# Nanobody changes against a bacterial DUF448 domain-containing protein

Target, a bacterial DUF448 domain-containing protein: MPNRSSKAGHIPQRTCVVCRKKSDKRKLMRFVLLDFEIVFDLNCDIKKRGYYVCDDNNCLQKLEKRVKKILRGRS

Starting nanobody, numbered sequentially along the chain: QVQLVESGGGLVQAGGSLRLSCAASGSIPYPVEEGWYRQAPGKQRELVATIGILGTARYADSVKGRFTISRDNAKNTVYLQMNSLKPEDTAVYYCRHITFYNRVEYDYWGQGTQVTVSS

Structure prediction before any mutation:
Amino acid sequence: MPNRSSKAGHIPQRTCVVCRKKSDKRKLMRFVLLDFEIVFDLNCDIKKRGYYVCDDNNCLQKLEKRVKKILRGRS
Amino acid sequence: QVQLVESGGGLVQAGGSLRLSCAASGSIPYPVEEGWYRQAPGKQRELVATIGILGTARYADSVKGRFTISRDNAKNTVYLQMNSLKPEDTAVYYCRHITFYNRVEYDYWGQGTQVTVSS
């Protein structure tokens, strides 16, 4: 929780699950996994683990494969 | 010039089958959800089926068990297989793609294809 002299000017960073680039959270799209599908939740209304992906066709077109790999690794 | 183009509509007798196709042309941003909607005369457009990035399909109750949505990523085409058709399925069927750009949700719609089911 920032105060006037700390992180007040910093925007949280998140990592894209596809390209692994760190970016300003507000430049990424948050999604959750519900019922074996990707559900975008840009307003952070869903209380589940959040994942992030670039708002970018290169990342979006690879999202299916990347998420399926994550899910297989979890068993 | 980006367009969604539906095909495969037509006239069919009750109990018959049709397969609709939706192909995207041009440089549409990669869709995060694809779907089929329909609109009968005098009614509002309603959801028929959607398919998500991981391939999970969802259906309106009125079509469950009769319709199947699928996607062929190699052809950039979405299909709606419609079996056991009823006169109540008569409508214009629209393909929809949902994308995001700059964190804003955008809809792309085709012009529609007529499906007419005679008794």

All structures and outcomes here are model-based predictions, and none was tested experimentally.

## Step 1: p.Tyr30Phe and p.Phe100Ile

Together, p.Tyr30Phe and p.Phe100Ile were predicted to be beneficial. In CDR1, Tyr30 had touched target Leu60 and Gln61 and made a backbone hydrogen bond to Asn57; Phe30 kept only Leu60. In CDR3, Ile100 covered the same nonpolar target patch as Phe100 (Met29, Phe40 and Leu42), while binder Arg103 also reached Met29. A smaller aliphatic side chain may have fitted this patch better, though neither change was isolated. This design became the reference.

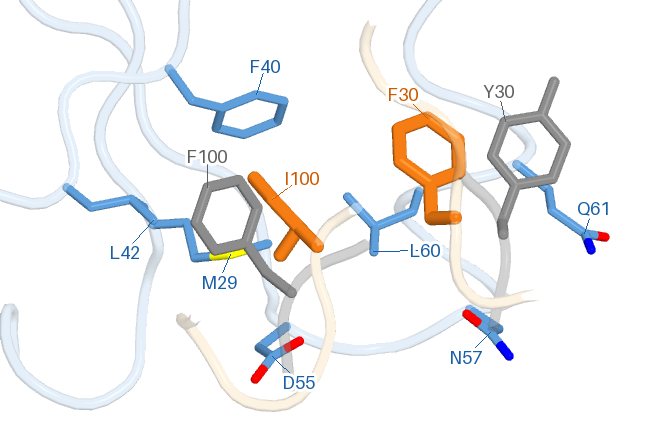
p.Phe100Ile and p.Tyr30Phe, old side chains in gray and new in orange, with target Met29, Phe40, Leu42 and Leu60 in blue. Only one of the repeated predictions is pictured each time, with dashes for its possible hydrogen bonds; some don't hold up in repeat predictions, and the text doesn't count them.

## Step 2: p.Leu54Ile and p.Arg103Pro

This pair was predicted to be strongly deleterious and was dropped. In CDR2, Ile54 kept leucine's nonpolar contacts and added target Phe36, but lost a backbone hydrogen bond to Lys68; binder Ile53 lost target Glu64. Arg103 had hydrogen-bonded to target Arg26, Lys27 and Asp55, whereas Pro103 only grazed Leu42. Proline lacks a backbone NH and restricts loop shape, so it plausibly contributed.

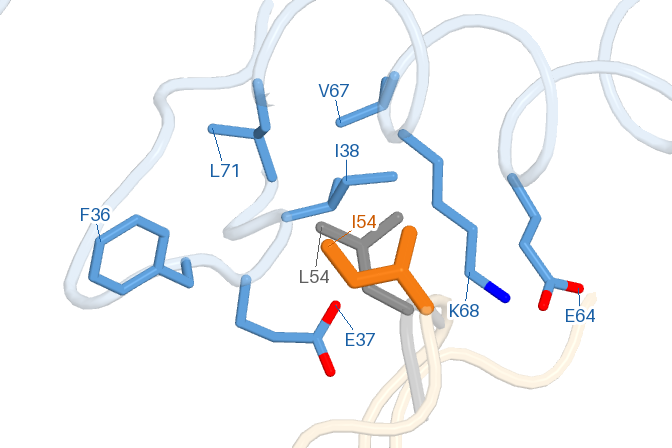
p.Leu54Ile beside target Phe36, Ile38, Val67 and Lys68.

## Step 3: p.Pro31Ile and p.Asn102His

The prediction for p.Pro31Ile with p.Asn102His was beneficial. Neither residue at CDR1 position 31 touched the target consistently, and His102 in CDR3 only brushed target Asp55, as asparagine had. The contacts did not explain the gain, although an effect on loop shape was possible. Both changes joined those of step 1 in the new reference.

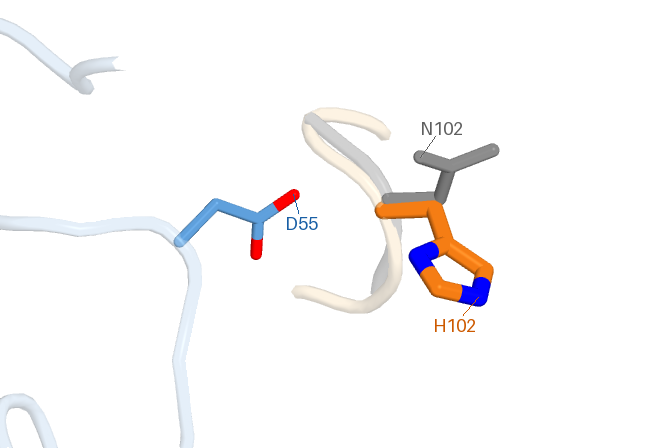
p.Asn102His near target Asp55.

## Step 4: p.Gly52Lys and p.Leu54Met

These CDR2 changes were predicted to be neutral, leaving the reference unchanged. Lys52 lay against target Glu37, which glycine had hardly reached. Met54 reproduced leucine's backbone hydrogen bond to Glu37 and its contacts with target Glu37, Ile38, Glu64, Val67 and Lys68, suggesting that a flexible nonpolar chain could substitute. Binder Ile53 lost target Glu64, and binder Thr56 lost its hydrogen bond to Phe36, without a net penalty.

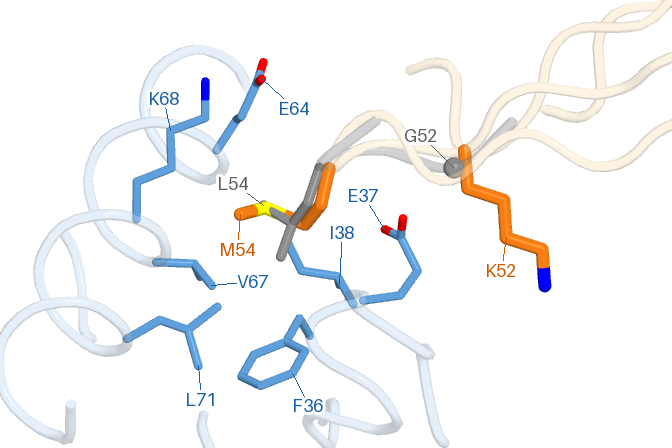
p.Leu54Met and p.Gly52Lys with target Glu37, Ile38, Glu64 and Val67.

## Step 5: p.Ile100Val and p.Arg103Gln

A neutral effect was predicted for this CDR3 pair, which was not adopted. The shorter Val100 retained target Met29 but no longer reached Phe40 or Leu42. Gln103 kept arginine's hydrogen bond to the target Arg26 backbone and its contacts with Met29 and Asp55, losing the bond to Leu28. A positive charge at 103 appeared dispensable.

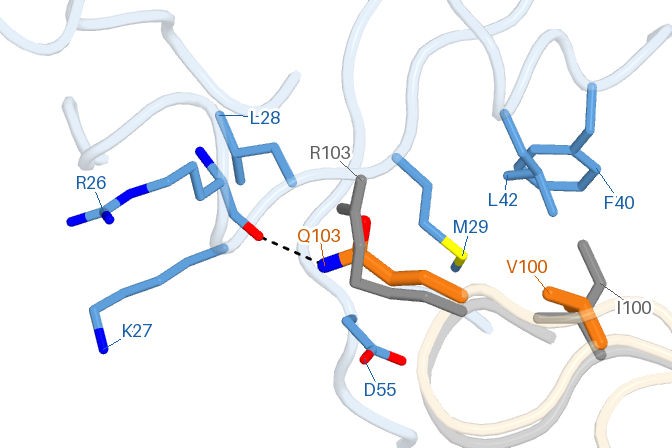
p.Arg103Gln and p.Ile100Val among target Arg26, Met29, Phe40 and Asp55.

## Step 6: p.Phe30Trp and p.Thr56Ile

Combining p.Phe30Trp with p.Thr56Ile was predicted to be deleterious. In the current reference, Phe30 touched target Phe40 as well as Leu60; the larger Trp30 exchanged Phe40 for Gln61. In CDR2, Thr56 had hydrogen-bonded to target Phe36 and Glu37 using its hydroxyl and backbone. Ile56 still touched Glu37 but made none of these bonds. Either loss could have mattered, and neither change was kept.

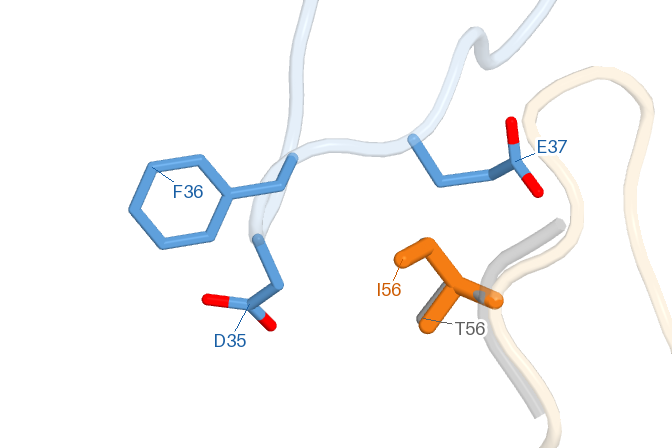
p.Thr56Ile beside target Asp35, Phe36 and Glu37.

## Step 7: p.Gly52Ala and p.Leu54Phe

The two changes were predicted to be strongly deleterious and were discarded. Ala52 made closer contact with target Glu37 than glycine had, and Phe54 kept all of leucine's contacts while adding target Phe36. No lost contact explained the result. A rigid ring may have fitted poorly between the target's Ile38 strand and Val67 helix.

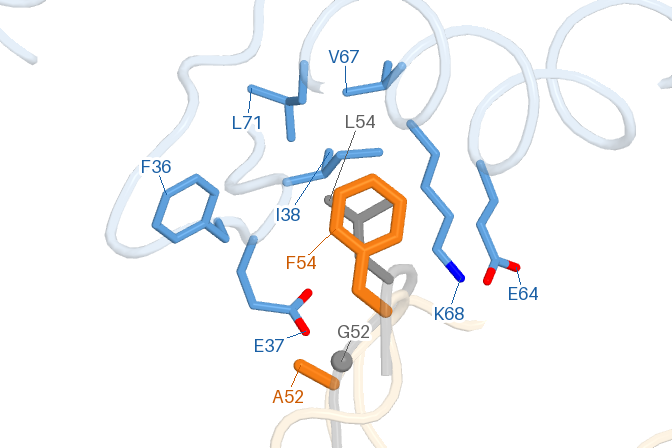
p.Leu54Phe and p.Gly52Ala with target Phe36, Glu37, Ile38 and Val67.

## Step 8: p.Phe30Val and p.Arg103Lys

For p.Phe30Val with p.Arg103Lys, the prediction was deleterious, so the reference stood. Val30 kept target Leu60 but fell short of Phe40. Lys103 preserved the positive charge and the hydrogen bonds to the backbone of target Arg26 and Leu28, yet lost Asp55. Reduced packing at either position may have been responsible.

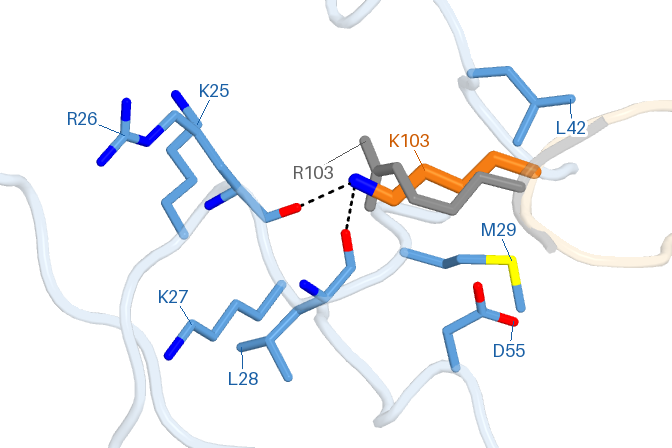
p.Arg103Lys near target Arg26, Leu28, Met29 and Asp55.

## Step 9: p.Val32Pro and p.Ile100Ala

This combination was predicted to be strongly deleterious and was set aside. In CDR1, Pro32 still touched target Phe40, as valine had. Ala100 lost Phe40 and only skimmed Met29 and Leu42. Binder Arg103 also lost Met29, although His102 gained a backbone hydrogen bond to target Asp55. A methyl group was probably too small for the nonpolar patch, and proline may have distorted CDR1.

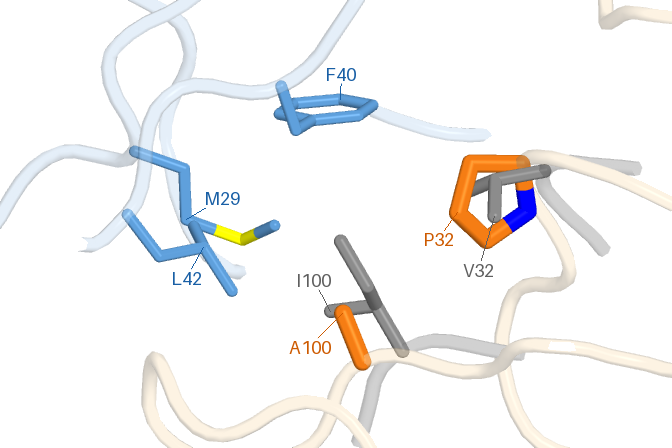
p.Ile100Ala and p.Val32Pro against target Met29, Phe40 and Leu42.

## Step 10: p.Phe30Tyr and p.Val32Gly

Restoring Tyr30 alongside p.Val32Gly was predicted to be strongly deleterious. Tyr30 kept only target Leu60 and Gly32 made no lasting contact, so both positions released target Phe40. Binder Ile53 and Arg103 lost target Glu64 and Met29, respectively. New hydrogen bonds from binder Asn73 to Glu64 and from His102 to Asp55 did not compensate, suggesting that nonpolar cover mattered more. The reference was retained.

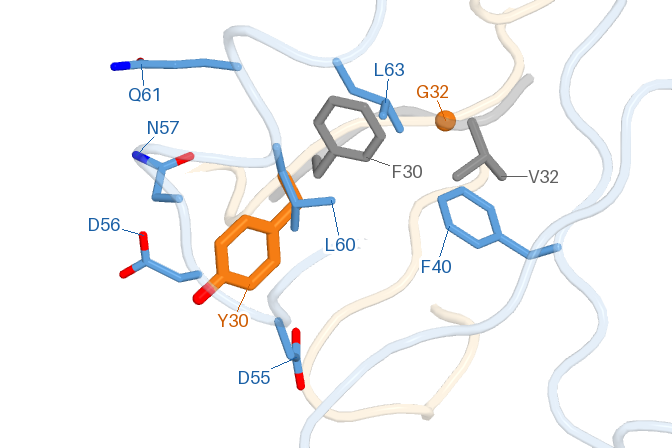
p.Phe30Tyr and p.Val32Gly near target Phe40, Leu60 and Gln61.

## Step 11: p.Gly52Leu and p.Leu54Phe

A strongly deleterious effect was predicted for this pair, and it was not kept. Leu52 rested against target Glu37, and Phe54 added target Phe36 and Leu71 to leucine's contacts, while binder Thr56 lost its hydrogen bond to Phe36. As in step 7, a wider footprint accompanied a poorer prediction, possibly through crowding of CDR2.

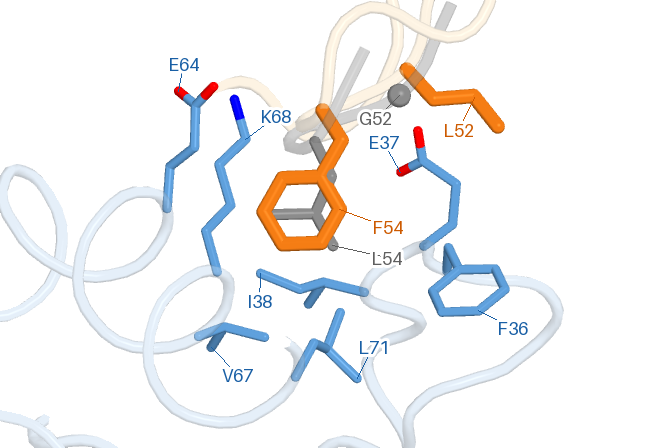
p.Leu54Phe and p.Gly52Leu with target Phe36, Glu37, Val67 and Leu71.

## Step 12: p.Gly52Leu and p.Arg58Asn

With p.Arg58Asn as its partner, p.Gly52Leu was predicted to be deleterious, and both were dropped. Arg58 in CDR2 had formed a salt bridge with target Asp35, which the short, uncharged Asn58 could not replace. Leu52 again met target Glu37, while binder Ile53 lost Glu64 and Thr56 lost its bond to Phe36. The milder penalty than in step 11 suggested that, beside Leu52, Phe54 cost more than losing the salt bridge.

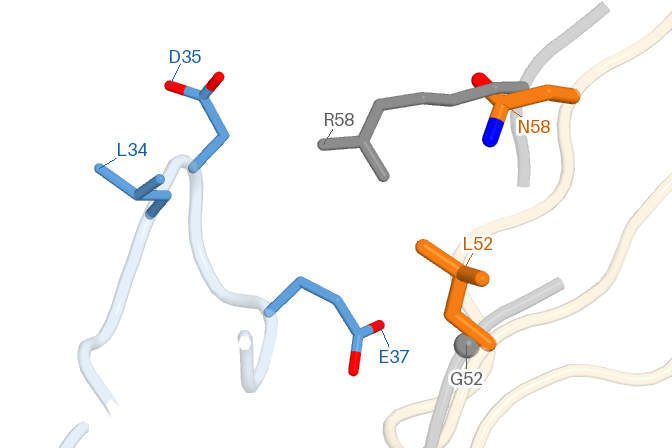
p.Arg58Asn and p.Gly52Leu beside target Leu34, Asp35 and Glu37.

## Step 13: p.Thr56Val and p.Arg103Ile

These changes were predicted to be neutral and were not carried forward. Val56, similar in shape to threonine, lost the hydroxyl's hydrogen bonds but kept the backbone bond to target Glu37 and touched Phe36. Ile103 gave up the bonds to target Arg26 and Leu28 while staying against Met29 and Asp55, and binder His102 gained a backbone bond to Asp55. Shape seemed more important than side-chain hydrogen bonding at both positions.

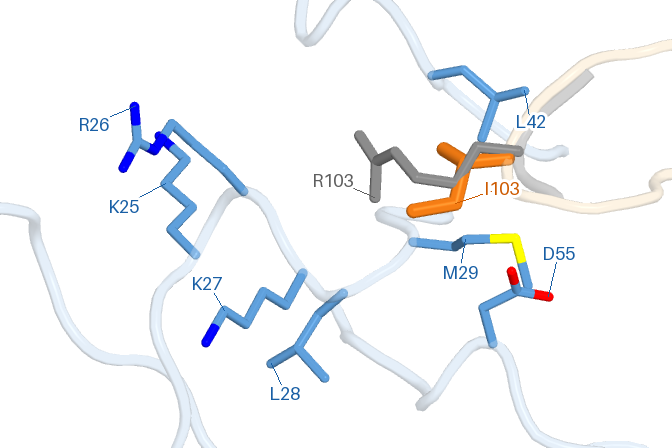
p.Arg103Ile among target Arg26, Leu28, Met29 and Asp55.

## Step 14: p.Val32Asp and p.Leu54Phe

The prediction for this pair was strongly deleterious, and it was rejected. The binder could not be placed reliably, so the new contacts were unknown. Val32 had touched target Phe40, where a carboxylate would probably be unfavorable. Phe54, replacing the leucine beside target Ile38 and Val67, had already accompanied large penalties in steps 7 and 11.

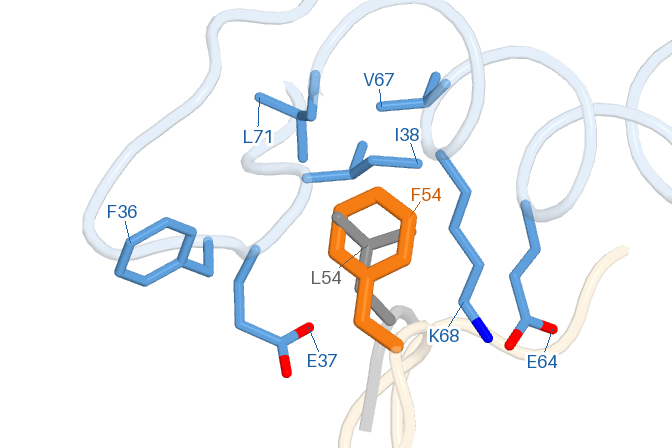
p.Leu54Phe with target Ile38, Glu64, Val67 and Lys68.

## Step 15: p.Ile53Leu and p.Leu54Pro

Changing these neighbors was predicted to be strongly deleterious. Leu53 gained a backbone hydrogen bond with target Ile38 but lost Phe40. Pro54, lacking an NH, lost the bond to target Glu37 and touched only the helix residues Glu64, Lys68 and Leu71. Binder Thr56 lost its bond to Phe36. New salt bridges from binder Arg58 to Glu37 and Arg71 to Glu64 did not offset what looked like a disturbed CDR2. The reference stayed.

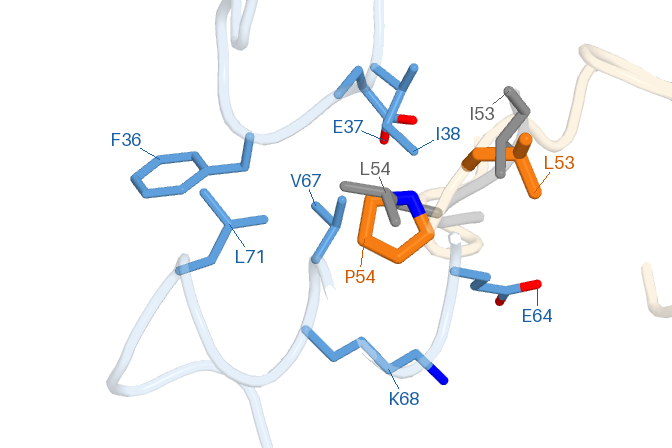
p.Leu54Pro and p.Ile53Leu near target Glu37, Ile38, Glu64 and Leu71.

## Step 16: p.Ile53Thr and p.His102Lys

Together these were predicted to be deleterious and were not retained. Thr53 kept target Ile38 and the backbone bond to Glu37 but lost Phe40 and Glu64, although binder Leu54 gained a backbone bond to Lys68. Lys102, like histidine, only grazed target Asp55, forming no salt bridge. The smaller, more polar residue at 53 offered the more visible explanation.

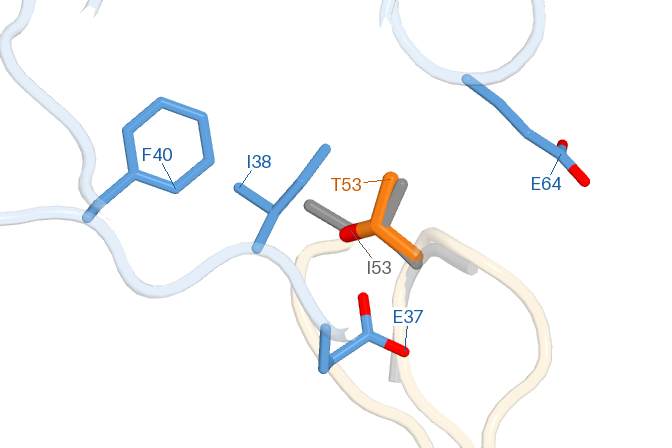
p.Ile53Thr beside target Glu37, Ile38, Phe40 and Glu64.

## Step 17: p.Arg103Tyr and p.Glu105Ile

The predicted effect of this CDR3 pair was neutral, so the reference was unchanged. Tyr103 stayed against target Met29 and Asp55, and traded the bonds to Arg26 and Leu28 for packing and a hydrogen bond with Lys27. Ile105 settled against target Leu42, which glutamate had only brushed. Binder His102 gained a hydrogen bond to Asp55, while Phe30 lost target Phe40. Gains and losses may have balanced.

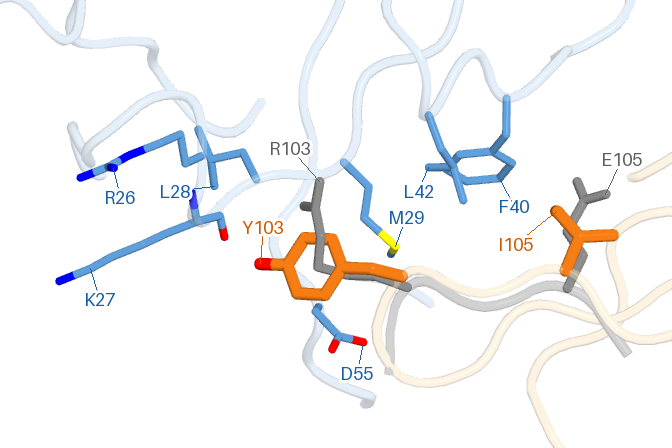
p.Arg103Tyr and p.Glu105Ile with target Lys27, Met29, Leu42 and Asp55.

## Step 18: p.Leu54Arg and p.His102Trp

This pair was predicted to be deleterious and was not adopted. Arg54 formed a salt bridge with target Glu64 and a hydrogen bond to the Phe36 backbone, but lost Lys68; binder Thr56 lost its own bond to Phe36. Trp102 remained marginal to target Asp55. Placing a charge beside target Ile38 and Val67 may have cost more than the salt bridge returned.

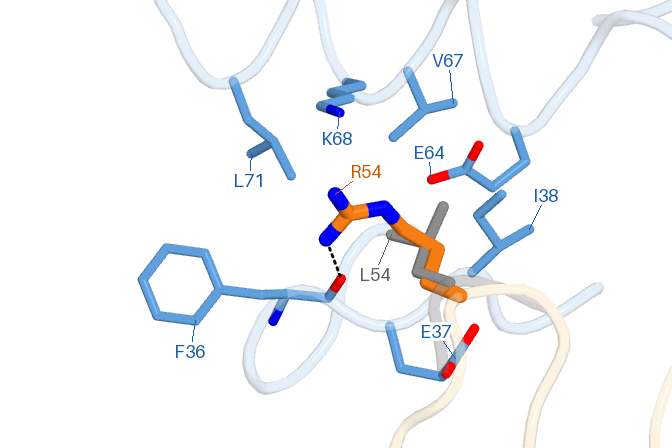
p.Leu54Arg among target Phe36, Ile38, Glu64 and Val67.

## The best design and what the target favors

The best design came from step 3 and carried p.Tyr30Phe, p.Pro31Ile, p.Phe100Ile and p.Asn102His. It was predicted to be much better than the starting nanobody, with a confidently modelled interface.

Final sequence: QVQLVESGGGLVQAGGSLRLSCAASGSIPFIVEEGWYRQAPGKQRELVATIGILGTARYADSVKGRFTISRDNAKNTVYLQMNSLKPEDTAVYYCRHITIYHRVEYDYWGQGTQVTVSS

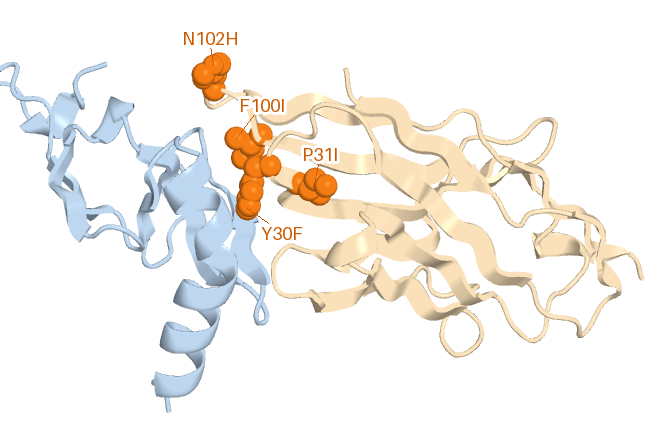
The final complex, with the target in pale blue, the binder in pale orange and the changed side chains as orange spheres.

Because changes came in pairs, preferences at single positions remained inferences. In CDR2, the predictions favored backbone hydrogen bonds from binder residues 53 to 56 to target Glu37. Ile53 supplied nonpolar contact with target Ile38 and Phe40, and position 54 suited leucine or methionine between the target's strand and helix. Position 56 suited a compact threonine or valine, and Arg58 paired with target Asp35.

Around target Phe40, the predictions favored nonpolar cover from binder Phe30, Val32 and Ile100, with valine tolerated at 100. Position 103 accepted arginine, glutamine, isoleucine or tyrosine, all of which touched both target Met29 and Asp55. Ile31 and His102 were favored together, for reasons the contacts did not reveal.

The largest predicted penalties accompanied phenylalanine, isoleucine or proline at binder position 54, glycine, proline or aspartate at 32, alanine at 100 and proline at 103. Extra contacts and new salt bridges did not rescue those designs, and the predictions favored preserving the nonpolar fit and the CDR2 backbone bonds.